# Designing a helical minibinder against a phage protein

The starting design was a 63-residue, three-helix minibinder that lay against its target, a phage protein, mainly through its second and third helices.

Target sequence (possibly one domain of the protein): MIEIDIKADLERLTGLSAYPVALPSSVLEGIVYQRISDPKMITGLAKTSLVQARFQITFQIPNDYSKALKLEKTVLSAWEGITHGYIGSYPVQAVQRGNFIQYKEEQTENRVIWRVTRDFIMTYPEDAE

Starting design: QSLADEEGLTPAEKEALRVANKVQAVREASPDGSLSPAEQERLTGIAEKANQGIVDEEKKRAQ

In silico complex, binder last:
């Protein structure tokens, strides 16, 4: 599964722990990754294996909006524009930047949780691992 | 979803991926890929608990 390599590469690039779908309740600062969709591409070249998946990557950072933006930029710079390359050890045909959303959650007077979300559109062979 | 994809994973890591695959399956069953608020809350809670298992495993190894 590409998620194993996505997790590893996010952790390598940022130094933060990454988790699928949601952060553990004990983790206040970290990264969430989620596959939103993965429609199969209908092509004559790779007719049964290529998908064009949308992944949402959320950087959750308490009280430091600039840190959230820097981490997002770090991952974006590493991933966007990959062509016939890799995420970790997983072969990918293309990675394109998608939507960008920012959200804050005020938990207390002295704690604001910043969530910066970037979508990536990843084209890859679904059976590569 | 191959069993080979789980090679080298701890029990908590396998459970976290199983939950992530379940969330994907629920999205695919929806006509527009959306989750109802109730489904979102339930699946998020399950994912938080599964991922806490990873943290708990790491704490045990650190002792």
């Amino acid at each position: 599964m590409i998620e194993i390599d996505i997790k590893a590469d996010l952790e390598r690039l940022t130094g933060l722990s990454a988790y699928p779908v949601a952060l553990p309740s004990s983790v206040l600062e970290g990264i969430v990754y989620q596959r939103i969709s993965d429609p199969k591409m209908i092509t004559g070249l790779a007719k049964t294996s290529l998908v064009q998946a949308r992944f949402q990557i959320t950087f959750q950072i308490p009280n430091d909006y600039s840190k959230a933006l820097k981490l997002e930029k770090t991952v974006l710079s590493a991933w966007e524009g990959i062509t016939h390359g890799y995420i970790g050890s997983y072969p990918v045909q293309a990675v394109q930047r998608g939507n960008f959303i920012q959200y804050k959650e005020e938990q207390t007077e002295n704690r604001v949780i910043w969530r910066v979300t970037r979508d990536f559109i990843m084209t890859y062979p679904e059976d590569a691992e | 979803q191959s069993l080979a994809d789980e090679e080298g994973l701890t029990p908590a890591e396998k459970e976290a991926l199983r939950v992530a695959n379940k969330v994907q399956a629920v999205r695919e069953a929806s006509p527009d890929g959306s989750l109802s608020p109730a489904e979102q809350e339930r699946l998020t809670g399950i994912a938080e608990k599964a991922n806490q298992g990873i943290v708990d495993e790491e704490k045990k190894r650190a002792q």

On binder helix 2, L17, A20, N21, V23 and Q24 rested against target I4, P20, M1, V21 and R35, respectively. Helix 3 followed the target from Y19 to S26, a stretch that is mostly loop, with binder N51 and Q52 supplying hydrogen bonds. All structures and binding effects here were computed, not measured, and may be mistaken.

## 1. D5K+E48Q

Binder D5, on helix 1, grazed target M1, I4 and E129, while E48, on helix 3, skimmed target A22 through S25. Modeling suggested that, upon D5K+E48Q, the binder gained affinity, and this became the working design.

K5 lay against target I4, formed a salt bridge with target D5 and hydrogen-bonded to target S89. Q48 stayed peripheral. The lysine's contacts offered the likelier explanation, though neither change was tested alone.

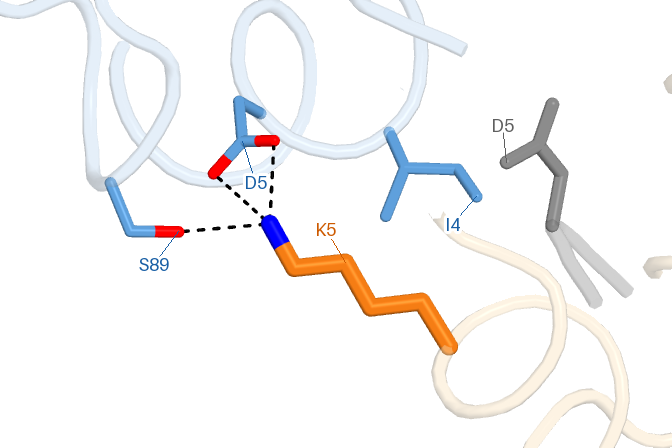
D5K beside target I4, D5 and S89, with the old binder overlaid on the new pose (old side chain gray, new orange, target blue). In every panel, a dashed line is a polar contact in that particular model; the text follows the consensus of the predictions, so the two can differ.

## 2. Q48P+V55S

On helix 3, Q48 brushed the target loop and V55 rested on target P24. Q48P+V55S seemed to diminish predicted affinity sharply. No reliable binding mode emerged. Proline may have disrupted the helix, and serine offers little nonpolar surface to cover P24.

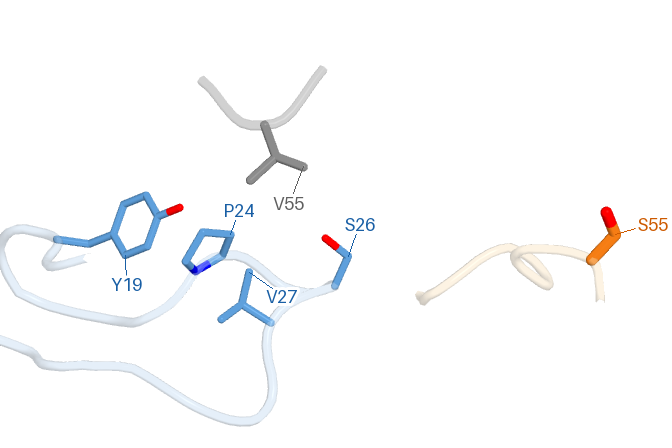
V55S overlaid on the earlier pose, near target Y19, P24, S26 and V27.

## 3. I54Y+V55K

Binder I54 and V55 covered target Y19 and P24, respectively. The computed effect of I54Y+V55K on binding was strongly detrimental. The binder could not be placed with confidence. A bulky ring and a charge plausibly fitted this patch less well than two compact aliphatic groups.

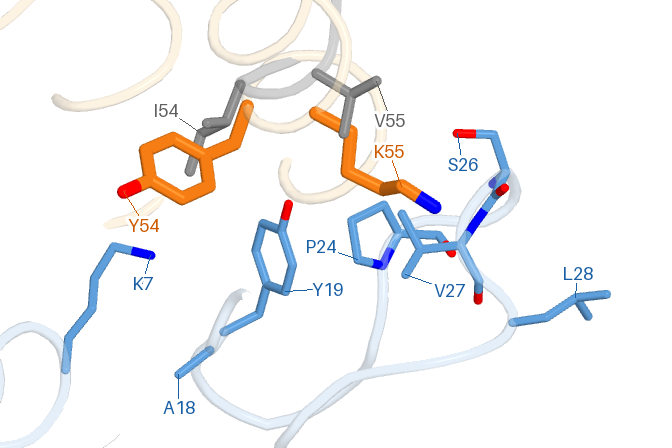
I54Y+V55K on the earlier pose, with target residues including Y19, P24 and V27.

## 4. V23P+R27I

On helix 2, V23 contacted target V21, and R27 lightly touched target Q34 and I36. With V23P+R27I, predicted binding deteriorated greatly relative to the working design. The pose became uncertain. Proline, which cannot donate a backbone hydrogen bond, may have distorted this interface helix.

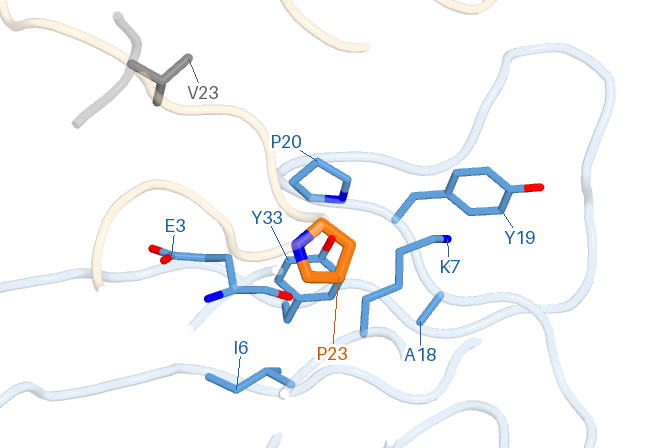
V23P superimposed on the earlier pose, with target residues including Y19, P20 and Y33.

## 5. R27N+Q48W

Binder R27 made only glancing contact with target Q34 and I36, as did Q48 with the target loop. Modeling suggested that, upon R27N+Q48W, the binder lost much of its affinity. No dependable pose remained. Such light contacts did not explain the loss, although tryptophan may have crowded the loop.

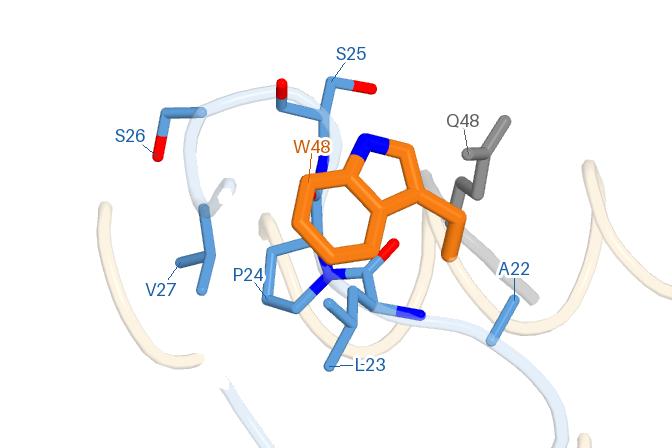
Q48W on the earlier pose, beside target A22 through V27.

## 6. R27I+N51L

Binder R27 skirted target Q34 and I36. Binder N51 nestled against target Y19 and P24 and hydrogen-bonded to the backbone of P20 and A22. R27I+N51L appeared to reduce modeled affinity severely, leaving no trustworthy pose. Leucine is close to asparagine in size, but its side chain cannot make those bonds, a likely contributor.

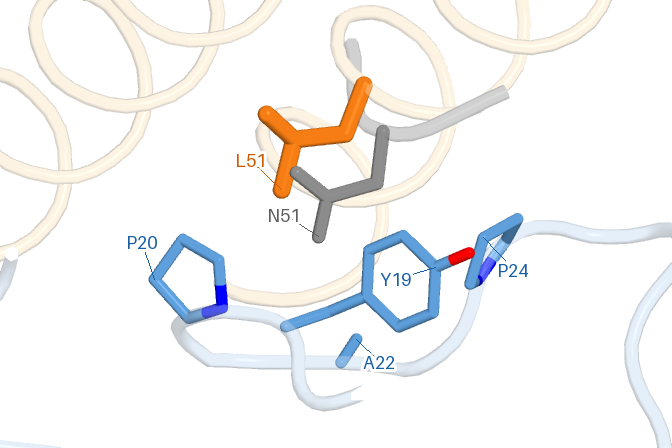
N51L overlaid on the earlier pose, among target Y19, P20, A22 and P24.

## 7. E28N+V55Y

Binder E28, on helix 2, sat near the similarly charged target D38, and V55 lay on target P24. The predicted effect of E28N+V55Y on binding was detrimental.

N28 hardly reached target D38, Y55 contacted target P24 and V27, and binder R27 gained a hydrogen bond to target Q34. These apparently helpful contacts did not account for the decline.

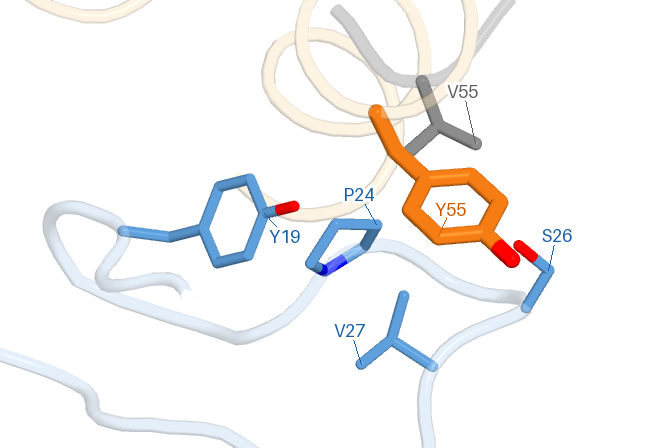
V55Y with target Y19, P24, S26 and V27.

## 8. S2K+A16M+A47V+Q52Y

Binder S2 hydrogen-bonded to the backbone of target M1, A16 grazed target P20, and A47 met target V21. Binder Q52 lay on target P24, bonding to the S25 and S26 backbone and the S26 side chain. With all four changed, computed binding fell far below that of the working design.

No clear pose was found. Tyrosine probably could not reproduce glutamine's bonds, and valine may have been too bulky at position 47.

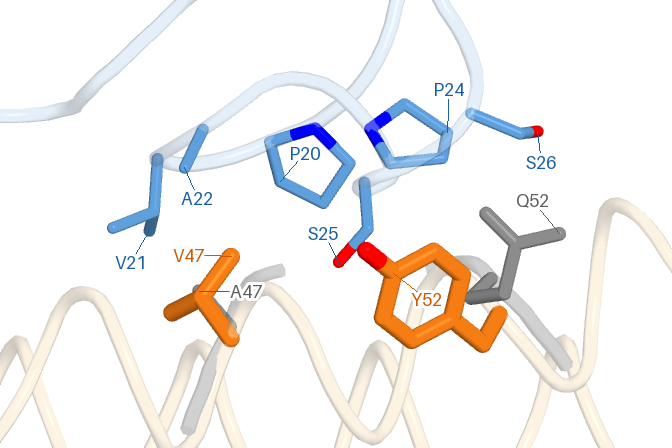
A47V+Q52Y on the earlier pose, with target residues including V21, P24, S25 and S26.

## 9. N51E+Q52E

Binder N51 and Q52 both hydrogen-bonded to the target backbone on either side of P24. Modeling suggested that N51E+Q52E cost the binder a great deal of affinity. Its placement was unresolved. Charged glutamate cannot donate hydrogen bonds as an amide does, so target backbone carbonyls may have lost their partners.

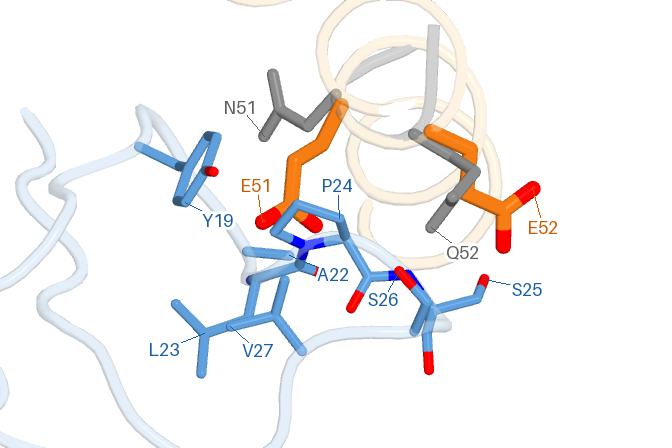
N51E+Q52E superimposed on the earlier pose, near target Y19 and A22 through V27.

## 10. V19M+Q24I+R42F+Q48E

Binder V19 and R42 had no consistent target contact, Q24 leaned on target R35, and Q48 skimmed the target loop. Together, the changes seemed to diminish predicted affinity greatly, with no convincing pose. The cause was unclear, especially as glutamate had occupied position 48 in the starting design.

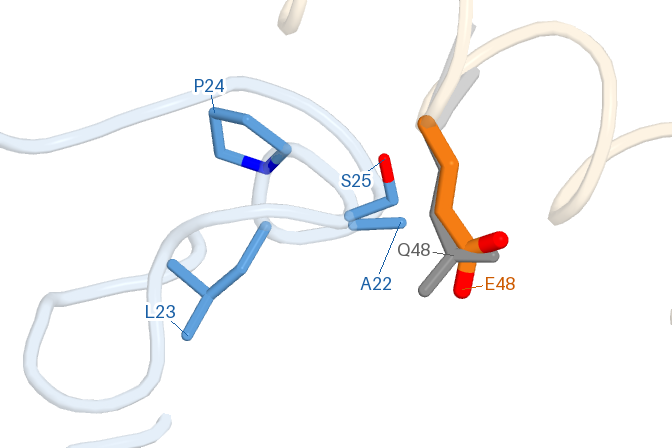
Q48E beside target A22, L23, P24 and S25.

## 11. A16T+L17F+S30N+T44K

On helix 2, A16 grazed target P20 and L17 contacted target M1 and I4. Binder S30, in a loop, had no steady partner, and T44, on helix 3, brushed target A22. The modeled effect of the four changes on binding was favorable, and they joined D5K+E48Q in the working design.

T16 settled against target P20, and F17 spread across target M1, E3, I4 and K7. N30 remained free, and K44 only skimmed target V21 and A22. Fuller packing by the larger side chains at 16 and 17 was the likely reason, though no change was isolated.

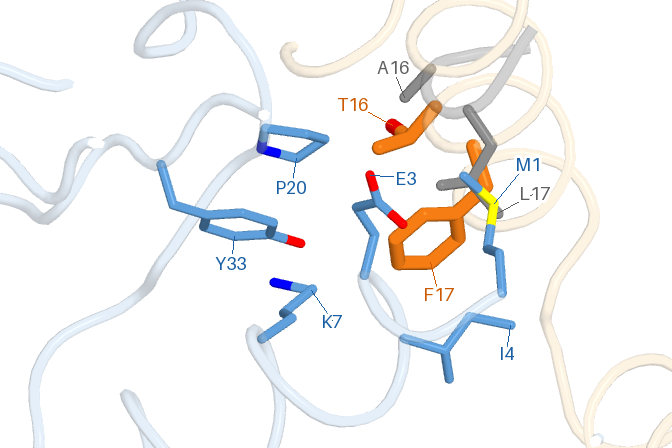
A16T+L17F with target M1, E3, I4, K7, P20 and Y33.

## 12. Q24I+E28R

Binder Q24 rested on target R35, and E28 still faced the negative charge of target D38. With Q24I+E28R, predicted binding improved over the working design, and both changes were kept.

I24 maintained the contact with target R35, and R28 formed a salt bridge with target D38, despite lying near the positive R35. Turning repulsion into attraction probably helped, and isoleucine may have suited the aliphatic stem of R35.

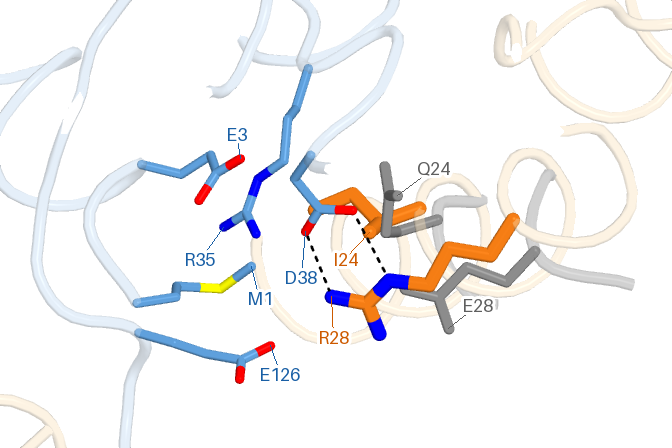
Q24I+E28R with target M1, E3, R35, D38 and E126.

## 13. A47L+N51D

Binder A47 sat against target V21, a helical turn from N51 and its bonds to the backbone of target P20 and A22. Modeling suggested that, upon A47L+N51D, affinity dropped steeply. No reliable complex emerged. Aspartate keeps asparagine's shape but lacks its donor group, and leucine may have pushed the helix away.

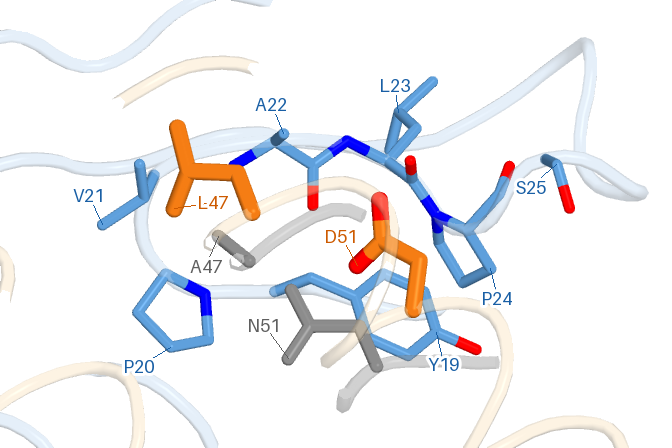
A47L+N51D on the earlier pose, along target Y19 through S25.

## 14. Q1I+N21H+I24A+R27P

Binder Q1 grazed target E129, while N21 and I24 contacted target M1 and R35. Binder R27 by now hydrogen-bonded to target Q34 and lay against I36. The four changes appeared to weaken computed affinity severely.

None of the new residues held a steady contact, and binder R28 lost its salt bridge to target D38. Proline and the shorter side chain at 24 may together have loosened this end of helix 2.

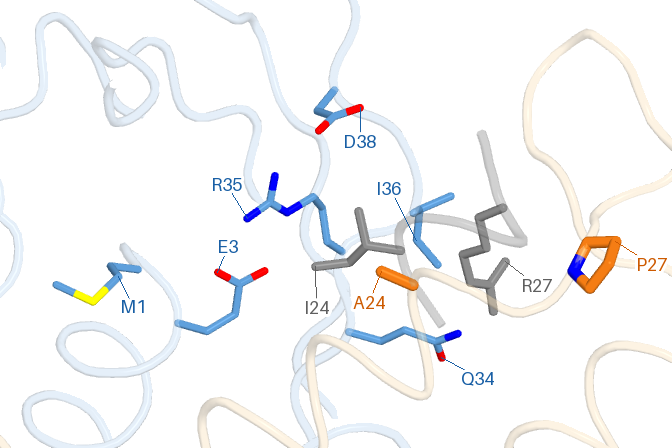
I24A+R27P with target residues including Q34, R35, I36 and D38.

## 15. F17L+N51Q

Binder F17 covered target M1, E3, I4 and K7, and N51 held the backbone of target P20 and A22. The predicted effect of F17L+N51Q on binding was highly detrimental, and the pose was uncertain. Leucine presumably gave up some packing, but earlier designs had tolerated it, so the longer amide at 51 may also have mattered.

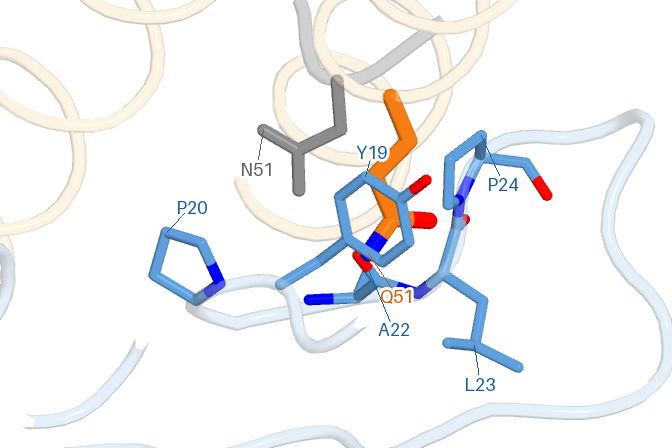
N51Q overlaid on the earlier pose, near target Y19, P20 and A22 through P24.

## 16. N51Q+Q52E

Binder N51 bonded to target P20 and A22, and Q52 to target S25 and S26, with both touching P24. With N51Q+Q52E, modeled binding deteriorated sharply relative to the working design.

Q51 retained asparagine's contacts, but E52 merely brushed target S25, and binder K5 lost its bonds to target D5 and S89. Losing the amide at 52 probably hurt, while accommodating the longer Q51 may have shifted the binder.

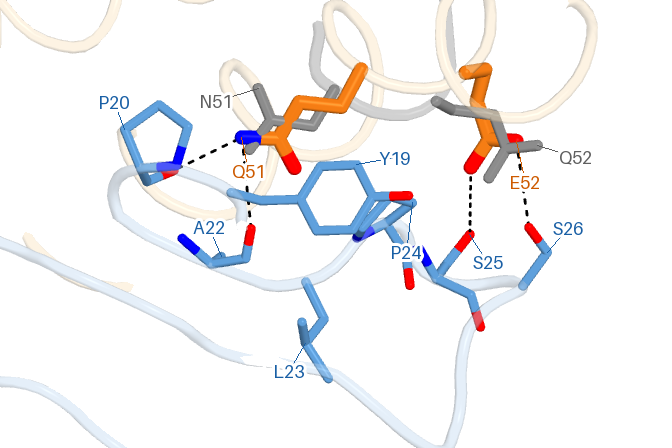
N51Q+Q52E with target Y19, P20 and A22 through S26.

## The final design and what the target wants

Design 12 was the best overall, with a confidently modeled interface and far better predicted binding than the start. It carried D5K+A16T+L17F+Q24I+E28R+S30N+T44K+E48Q.

Final design: QSLAKEEGLTPAEKETFRVANKVIAVRRANPDGSLSPAEQERLKGIAQKANQGIVDEEKKRAQ

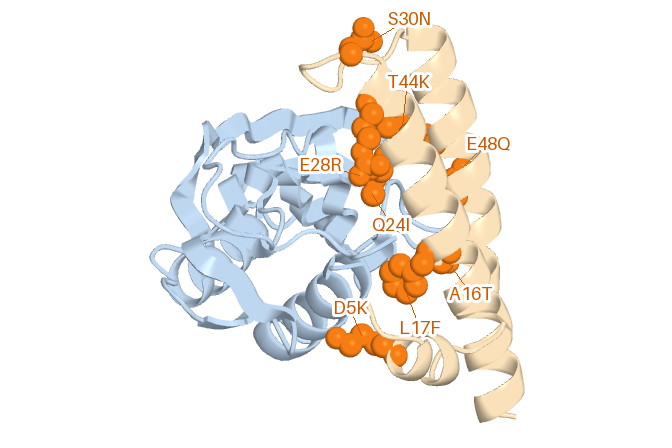
The whole final complex, with the target pale blue, the binder pale orange and side chains that differ from the start as orange spheres.

On binder helix 3, the predictions favored amides that hydrogen-bond to the target backbone: N51 and Q52, joined in the final model by Q48, which reached target L23. Around them, they favored a small A47 against target V21, and aliphatic I54 and V55 over target Y19 and P24.

On helix 2, they favored an aromatic F17 against the target's N-terminal residues, compact T16 and A20 on target P20, V23 on target V21 and I24 on target R35. Positive side chains completed the interface, with binder K5 pairing with target D5, R28 with target D38, and R27 bonding to target Q34.

The predictions argued against prolines in the interface helices, acidic residues at 51 or 52, and extra bulk at 47. Every design that replaced binder R27, A47, N51, Q52 or V55 was predicted to bind worse. Because changes always came in groups, these preferences remain inferences about individual positions.